Reading a minibinder's interface with ArsC

A methionine, the second of two in a row, offers its flexible, oily side chain on the surface of the bacterial arsenate reductase ArsC. Our starting design is a 75-residue helical minibinder that lies across it. Every structure and binding outcome here is computed, and none comes from an experiment.

Target: MRTVAPDHLDNALSAGLQQGNQGNSAPTKKLLFVCIENSNRSQMSQAFAKMMGGENVDAYSAGSKPSGIVNPKAIAAMKELGYDLSTHDSKSLEEVKAFAPFDAVVTMGCGDACPWMPAKKFVDWEIPDPKHLEPAAFNIVRDIIQGKVKQLLLEI

Starting binder: QSLKERLYKRLLRETREFMEENGFSEEEIRAYEARMREIYDLNLERIEDFDEEKMEGYRNYFFIRLDFLLEKKRQ

A model of the two together, with the target as the first chain:
């Protein structure tokens, strides 16, 4: 089994020494995506933010009641797009609290369980939980999330 | 030329054509190509069972980022 994932290397190169065409010294935007289990929606949101934003984005995700598992369906869905989600962990809000303040906190179905996080912007997305969907329907939710993340990154 | 090399060269050509058609400067194009080259050298050279499916995944990755960069440029 190969130990080096494309996502890991790409992120390291993007964060390290590479200057992009947009941003010598541009400040990195810090984002937190939250759902209940941190197994599907928030994981895919974090992945898309990393893919689109590169070194200009520092993306995190967490769950209000983390399952401890990144859903294999989410891993397969993101692998189709060249992102290895298996390197991610299902995490609690306490585990990401130290990274506050955030430029944006985005919630997806965690209700009022979402935290007092210092953040400049709070957004709630009405995205259905895809946990029990068949792969084709799961991927529709993935693509909705892709569009939402793109719009968020353009606003900030 | 190996299959991997042919697929990578096709991806480079498609990327440059897209960027030229959409008003990216030569400096922007070269910076993006350099990043692609670094990823190719670090990742794709190590993939033992490379095929069309894996290259398509990497193509999707790069074009998701490129689509975002284009939208940001249009702001």
């Amino acid at each position: 089994m190969r130990t080096v994932a494309p996502d890991h290397l790409d992120n390291a190169l993007s964060a390290g020494l590479q200057q992009g065409n947009q941003g010598n010294s541009a400040p990195t935007k810090k984002l937190l995506f939250v759902c209940i289990e941190n197994s599907n929606r928030s994981q895919m949101s974090q992945a898309f933010a990393k893919m689109m934003g590169g070194e200009n984005v520092d993306a995190y995700s967490a769950g209000s009641k983390p399952s401890g598992i990144v859903n294999p369906k989410a891993i397969a869905a993101m692998k189709e797009l060249g992102y290895d989600l298996s390197t991610h962990d299902s995490k609690s809000l306490e585990e990401v609290k130290a990274f506050a303040p955030f430029d944006a906190v985005v919630t997806m179905g965690c209700g009022d369980a979402c935290p007092w996080m210092p953040a400049k912007k709070f957004v709630d997305w009405e995205i259905p939980d895809p946990k029990h969907l068949e792969p084709a329907a799961f991927n529709i939710v993935r693509d909705i999330i892709q569009g939402k993340v793109k719009q968020l990154l353009l606003e900030i | 030329q190996s299959l991997k090399e042919r697929l990578y060269k096709r991806l480079l050509r498609e990327t440059r054509e897209f960027m030229e058609e959409n008003g990216f400067s030569e400096e922007e194009i070269r910076a993006y190509e350099a990043r692609m080259r670094e990823i190719y050298d670090l990742n794709l050279e190590r993939i033992e069972d490379f095929d069309e499916e894996k290259m398509e995944g990497y193509r999707n990755y790069f074009f998701i980022r490129l689509d975002f960069l284009l939208e940001k440029k249009r702001q």

Each mutant is compared with the baseline, the best design so far. Replacements are always in the binder, and the partners they touch belong to the target.

Q: The first mutant carries Gly57→Ala and Tyr58→Arg. Gly57, in helix 3, grazes target Glu80, Leu81 and Gly82, while Tyr58, in a loop, has no steady partner. Is binding better or worse?

A: Neither, it is predicted to be about the same, so the baseline stays. Ala57 makes a backbone hydrogen bond with Gly82, and Arg58 finds no partner. The binder shifts, bringing its Tyr32 onto target Leu13 and its Leu69 onto Leu17, with no net benefit.

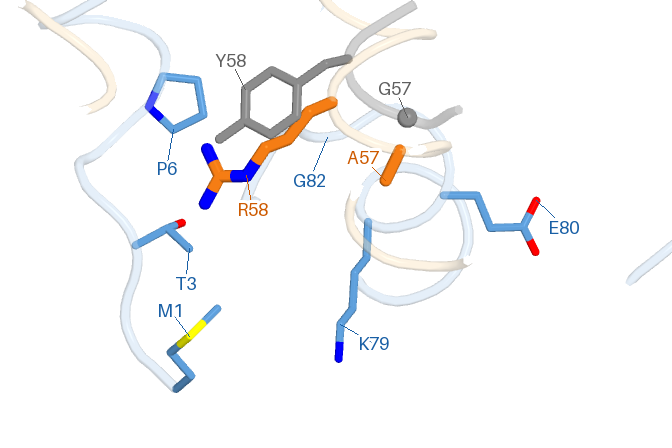
Gly57→Ala and Tyr58→Arg near target Lys79, Glu80 and Gly82, with old side chains gray, new ones orange and target residues blue. Each close-up shows one of several predicted models, with close polar atoms joined by dashes; only those that persist from model to model count as bonds in the text.

Q: Do Tyr58→Ile and Arg65→Tyr make the binder stick better? Tyr58 has no steady contact, and Arg65, in helix 4, forms a salt bridge with target Asp10.

A: No, predicted binding is far worse, and no reliable complex emerges. Tyrosine cannot supply the positive charge that pairs with Asp10, a plausible cause, though Ile58 may contribute.

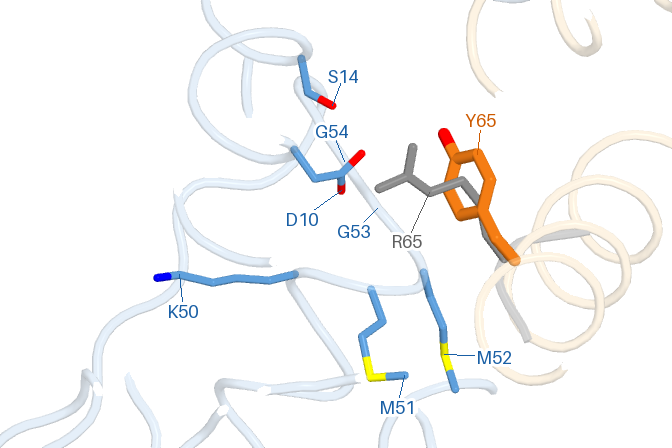
Arg65→Tyr overlaid on the baseline pose, with target Asp10, Met51 and Met52.

Q: Would Glu48→Asp and Gly57→Val raise or lower binding? Glu48 is a loop residue without a partner, and Gly57 skims target residues 80 to 82.

A: Lower it, the prediction says. Asp48 stays unengaged and Val57 only brushes Lys79 through Gly82. The binder moves, and its Tyr61 loses a backbone hydrogen bond to target Leu81. Branched valine may fit poorly this close to the target's backbone.

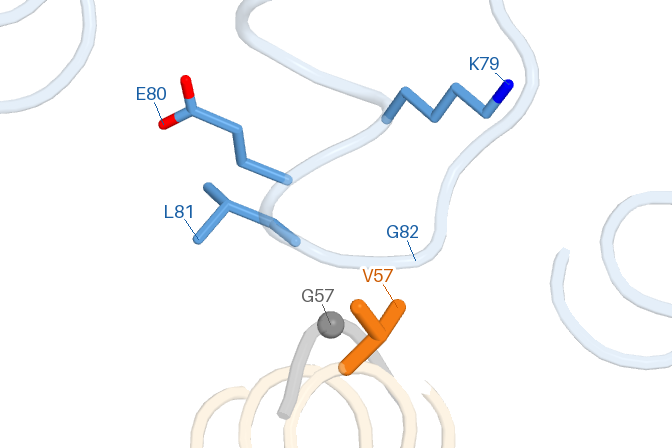
Gly57→Val beside target Lys79, Glu80, Leu81 and Gly82.

Q: Is a mutant with Glu28→His and Ile64→Val worth ordering? Glu28, in helix 2, has no steady contact. Ile64, in helix 4, nestles against target Met51, Met52, Leu81 and Gln146.

A: Probably not, as predicted binding drops. His28 makes no contact, while Val64 keeps the methionines but loses Leu81 and Gln146. Valine is one carbon shorter and likely underfills this hollow.

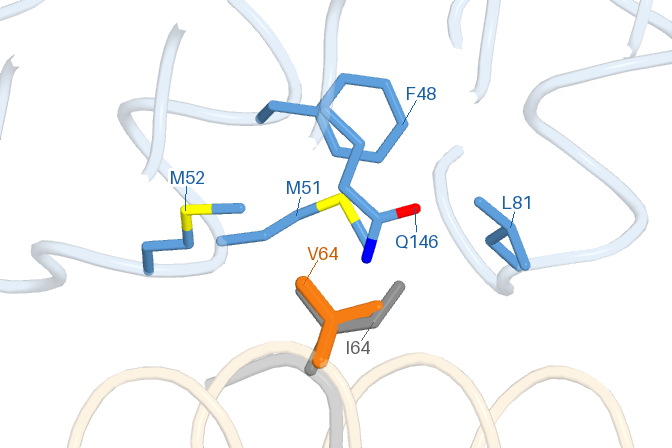
Ile64→Val among target Phe48, Met51, Met52, Leu81 and Gln146.

Q: Does the binder hold on better with Glu28→Asp and Glu71→Pro? Glu28 is free, while Glu71, in helix 4, rests on target Lys150 and Leu154.

A: No, binding is predicted to be much worse, with no dependable pose. Proline lacks the backbone hydrogen that a helix needs, so it probably distorts the main binding helix.

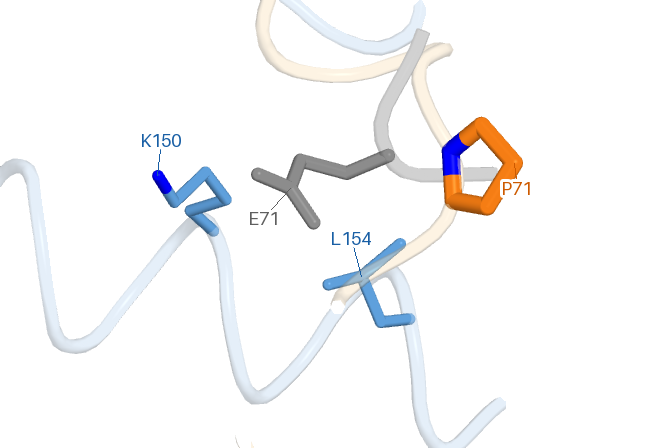
Glu71→Pro overlaid on the baseline pose, with target Lys150 and Leu154.

Q: Which way do Ile39→Phe and Gly57→Ala move binding? Ile39, in helix 2, leans on target Leu13, and Gly57 lightly touches residues 80 to 82.

A: Up, by prediction, and this becomes the baseline. Ala57 sits against Glu80 and makes a backbone hydrogen bond with Gly82, and binder Tyr58 settles onto Gly82 too. Phe39 leaves Leu13 and just grazes Gly82. A methyl group plausibly fits snugly here, but Ala57 brought no gain alongside Arg58, so the credit belongs to the pair.

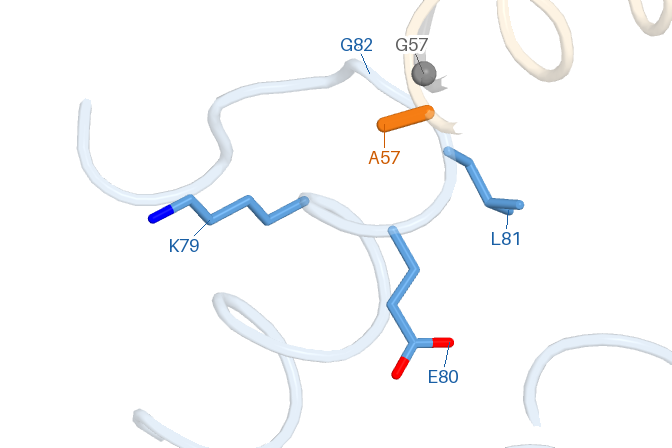
Gly57→Ala beside target Lys79, Glu80, Leu81 and Gly82.

Q: Is binding better or worse with Ala57→Glu and Glu71→Gln? Ala57 meets target Glu80 and Gly82, and Glu71 now rests on Leu154.

A: Far worse in the prediction, which finds no convincing complex. Glu57 would put a longer, negative side chain beside target Glu80, while Gln71 removes a negative charge near Lys150. Either could hurt.

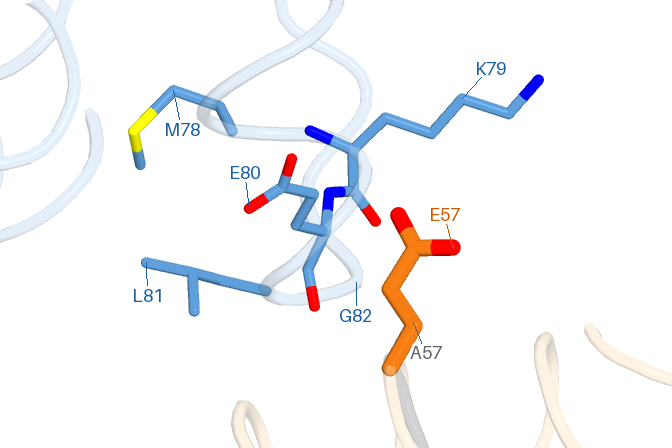
Ala57→Glu overlaid on the baseline pose, with target Lys79, Glu80 and Gly82.

Q: Do Glu38→Tyr and Asp67→Glu help the binder stick? Glu38, in helix 2, has no steady partner. Asp67, in helix 4, forms a salt bridge with target Lys150.

A: No, predicted binding falls sharply. Neither new residue makes a lasting contact, the pose shifts, and binder Tyr58 comes off Gly82. Glutamate keeps the charge yet loses the bridge, suggesting that length matters too, though Tyr38 may share the blame.

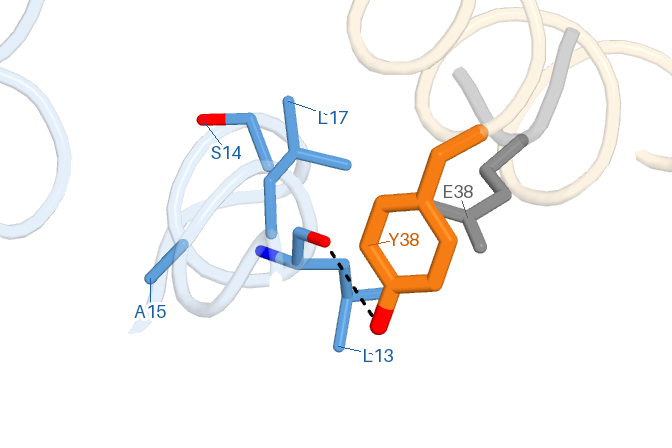
Glu38→Tyr near target Leu13, Ser14, Ala15 and Leu17.

Q: Would Arg35→Phe and Phe68→Pro raise or lower binding? Arg35, in helix 2, has no steady contact in this baseline. Phe68, in helix 4, covers target Met52, Leu153 and Leu154.

A: Lower it greatly, by prediction, and no pose can be trusted. Pro68 is the likelier cause, since it removes a broad hydrophobic ring and probably kinks the helix.

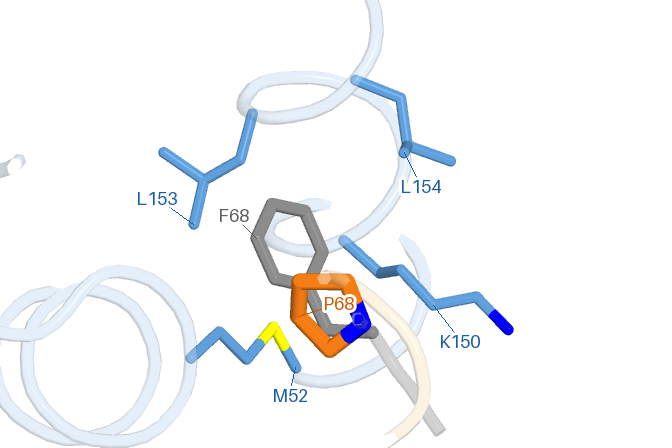
Phe68→Pro overlaid on the baseline pose, with target Met52, Lys150, Leu153 and Leu154.

Q: Should we order Glu28→Leu with Ala57→Arg? Glu28 is unengaged, while Ala57 touches target Glu80 and bonds to the Gly82 backbone.

A: Probably not, since predicted binding is worse. Leu28 gains a contact with Leu17, and Arg57 lies against Lys79 and Glu80, but the binder shifts, losing the Gly82 bond and Tyr58's contact. Arginine's bulk, and its positive charge close to Lys79, are likely liabilities.

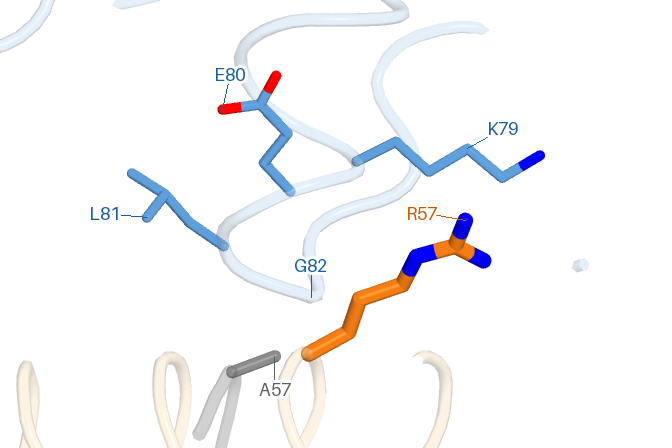
Ala57→Arg beside target Lys79, Glu80, Leu81 and Gly82.

Q: Does binding improve with Ile64→Ser and Phe68→Tyr? Together, the old residues cover target Met51, Met52, Leu81, Gln146, Leu153 and Leu154.

A: No, it is predicted to be far weaker, without a credible pose. Serine is small and polar, and tyrosine adds a hydroxyl, so both seem ill suited to this greasy surface. Their effects cannot be separated.

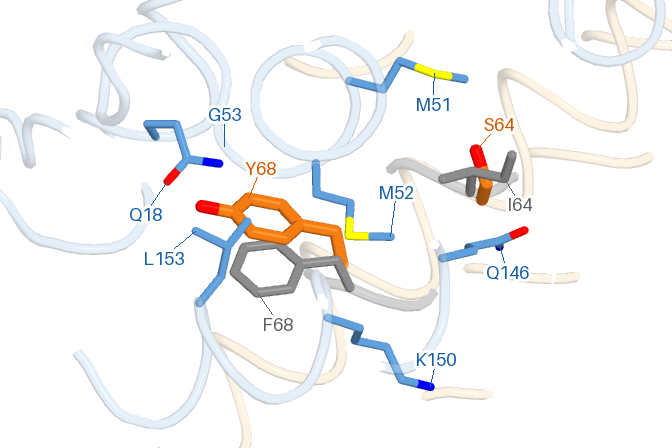
Ile64→Ser and Phe68→Tyr overlaid on the baseline pose, with target Met51, Met52, Gln146 and Leu153.

Q: What should we expect from Ala57→Met and Asp67→Val? Ala57 lies against target Glu80 and Gly82, and Asp67 pairs with Lys150.

A: A large predicted loss, with no reliable placement of the binder. Valine cannot form the salt bridge, and methionine may be too long for the space at 57.

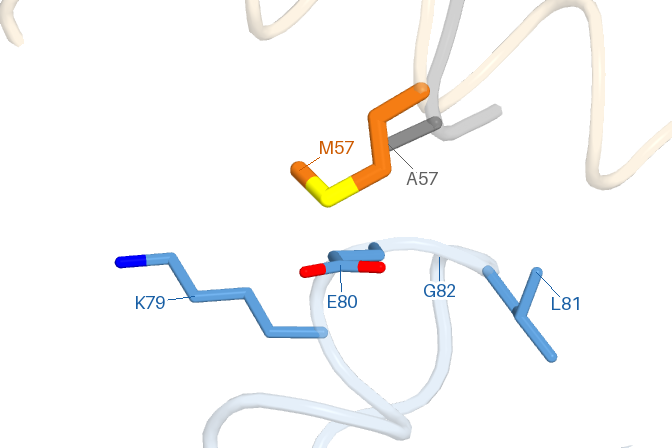
Ala57→Met overlaid on the baseline pose, with target Lys79 through Gly82.

Q: Is binding better or worse with Glu27→Asp and Glu38→Asp? Both sit in helix 2 without steady partners.

A: Neither, the prediction is about level and the baseline stays. The aspartates make no steady contacts either, though binder Arg35 now touches target Leu13. Keeping the charge at unengaged positions apparently changes little.

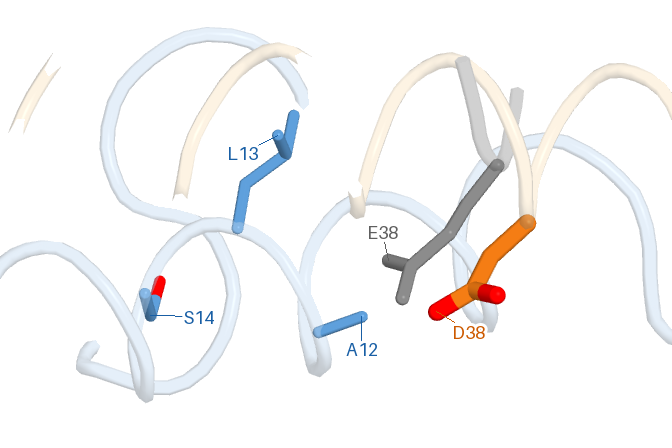
Glu38→Asp near target Ala12, Leu13 and Ser14.

Q: Do Tyr8→Phe and Leu42→Arg make the binder stick better? Tyr8 is in helix 1, Leu42 is in helix 2, and neither steadily touches the target.

A: Yes, predicted binding improves, and both replacements enter the baseline. Arg42 lies against Leu13, while Phe8 makes no contact. The pose shifts, and binder Lys72 leaves Leu154. Arginine's long hydrocarbon stem may reach a surface that leucine could not, although Phe8 could help indirectly.

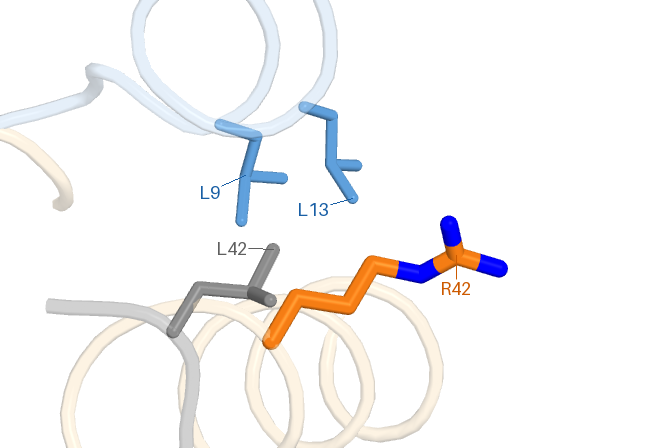
Leu42→Arg beside target Leu9 and Leu13.

Q: Would Phe39→Arg and Asn43→Ile raise or lower binding? In helix 2, Phe39 now rests on target Ala12, and Asn43 brushes Ala12 and Leu13.

A: Lower it considerably, the prediction says. The binder shifts, Arg39 meets Leu9, and Ile43 grazes Pro6. Binder Arg65 gains a hydrogen bond to the Met52 backbone. Trading a hydrophobic ring for a charge may unsettle helix 2, but the contacts do not explain so large a drop.

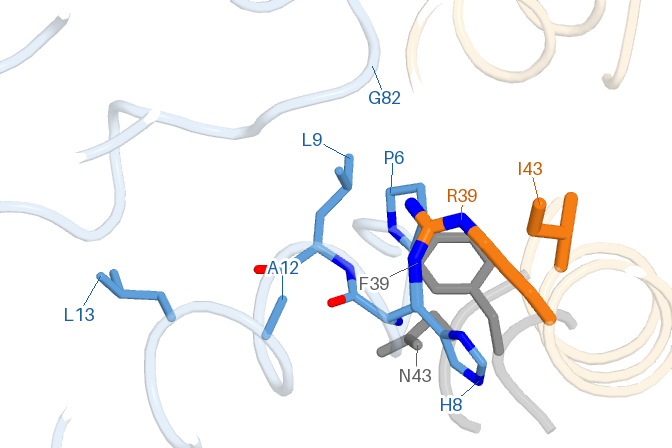
Phe39→Arg and Asn43→Ile near target Pro6, Leu9, Ala12 and Leu13.

Q: Is there a case for ordering Ala57→Pro with Phe63→Ile? Ala57 contacts target Glu80 and Gly82, while Phe63, in helix 4, has no steady partner.

A: Little either way, as predicted binding is about the same and the baseline stands. Despite a shifted pose, Pro57 preserves both the Glu80 contact and the Gly82 backbone bond, and Ile63 stays unengaged. Proline is compact and probably tolerated because helix 3 ends here.

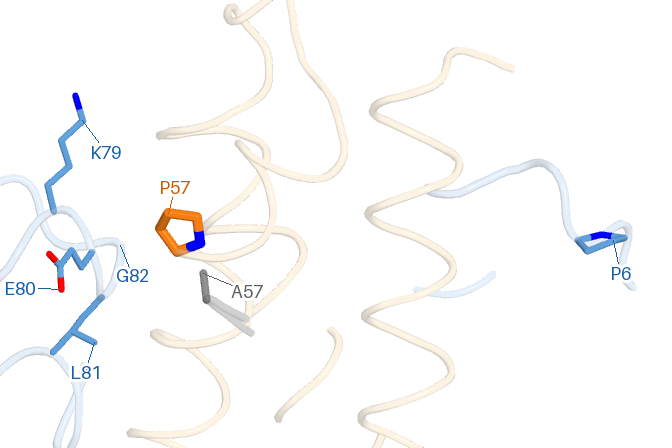
Ala57→Pro beside target Lys79, Glu80, Leu81 and Gly82.

Q: Do Tyr58→Leu and Asn60→Lys tighten the grip? Tyr58 lies on target Gly82. Asn60, in helix 4, hydrogen bonds to the Glu80 backbone and touches Leu81.

A: No, predicted binding is worse. Leu58 loses Gly82, and Lys60 keeps Leu81 but gives up the hydrogen bond. As the binder shifts, its Arg65 bonds to the Met52 backbone, apparently without compensating. A flat ring and a short amide seem to fit this stretch better.

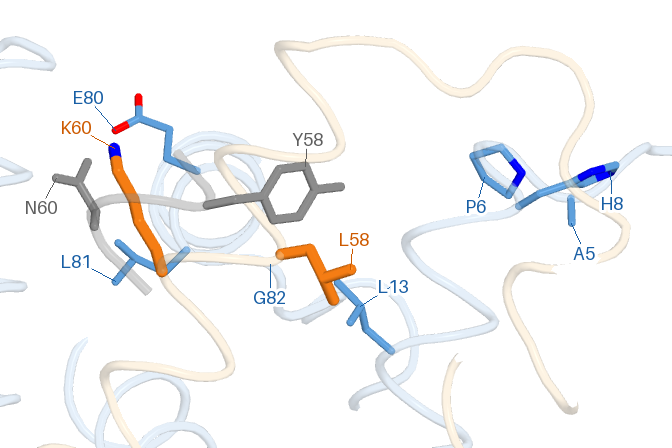
Tyr58→Leu and Asn60→Lys near target Glu80, Leu81 and Gly82.

Q: Which way do Phe63→Asn and Phe68→Val move binding? Phe63 has no steady contact, and Phe68 spans target Met52, Leu153 and Leu154.

A: Far down, by prediction, with no trustworthy complex. Valine is probably too small to span those residues, and polar Asn63 might also disturb the binder's own packing.

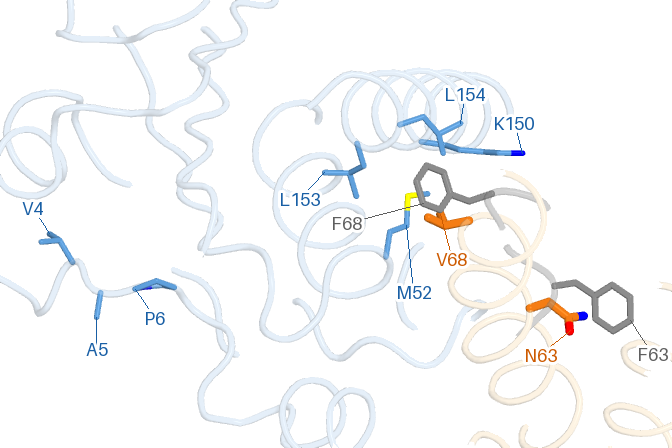
Phe63→Asn and Phe68→Val overlaid on the baseline pose, with target Met52, Lys150, Leu153 and Leu154.

The best design overall carries Tyr8→Phe, Ile39→Phe, Leu42→Arg and Gly57→Ala. It is predicted to bind far better than the start, with a confidently modelled interface.

Final binder: QSLKERLFKRLLRETREFMEENGFSEEEIRAYEARMREFYDRNLERIEDFDEEKMEAYRNYFFIRLDFLLEKKRQ

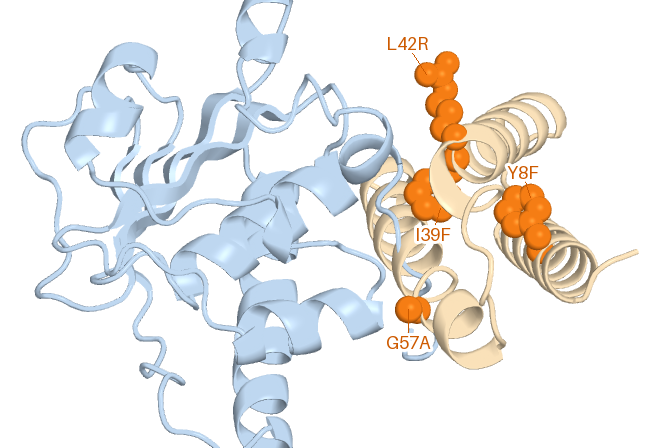
The final complex, with the target pale blue, the binder pale orange and side chains that differ from the start as orange spheres.

What does ArsC want? Since replacements came in pairs, individual roles are inferred. The predictions favor an unbroken helix 4 with full-sized hydrophobic side chains around target Met52: isoleucine at binder position 64 and phenylalanine at 68. Beside them, Asp67 and Glu71 form salt bridges with target Lys150, and binder Gln75, never varied, hydrogen bonds to the Leu154 backbone.

Along target residues 80 to 82, they favor a compact alanine or proline at 57, tyrosine at 58 and asparagine at 60, with the unvaried Tyr61 bonding to the Leu81 backbone. Helix 2 adds Phe39 on target Ala12, Arg42 on Leu13 and a salt bridge from Arg35 to Glu55.

The predictions argue against proline within helix 4, smaller or more polar residues at 64 and 68, long, branched or charged side chains at 57, and giving up the aspartate at 67, even for glutamate.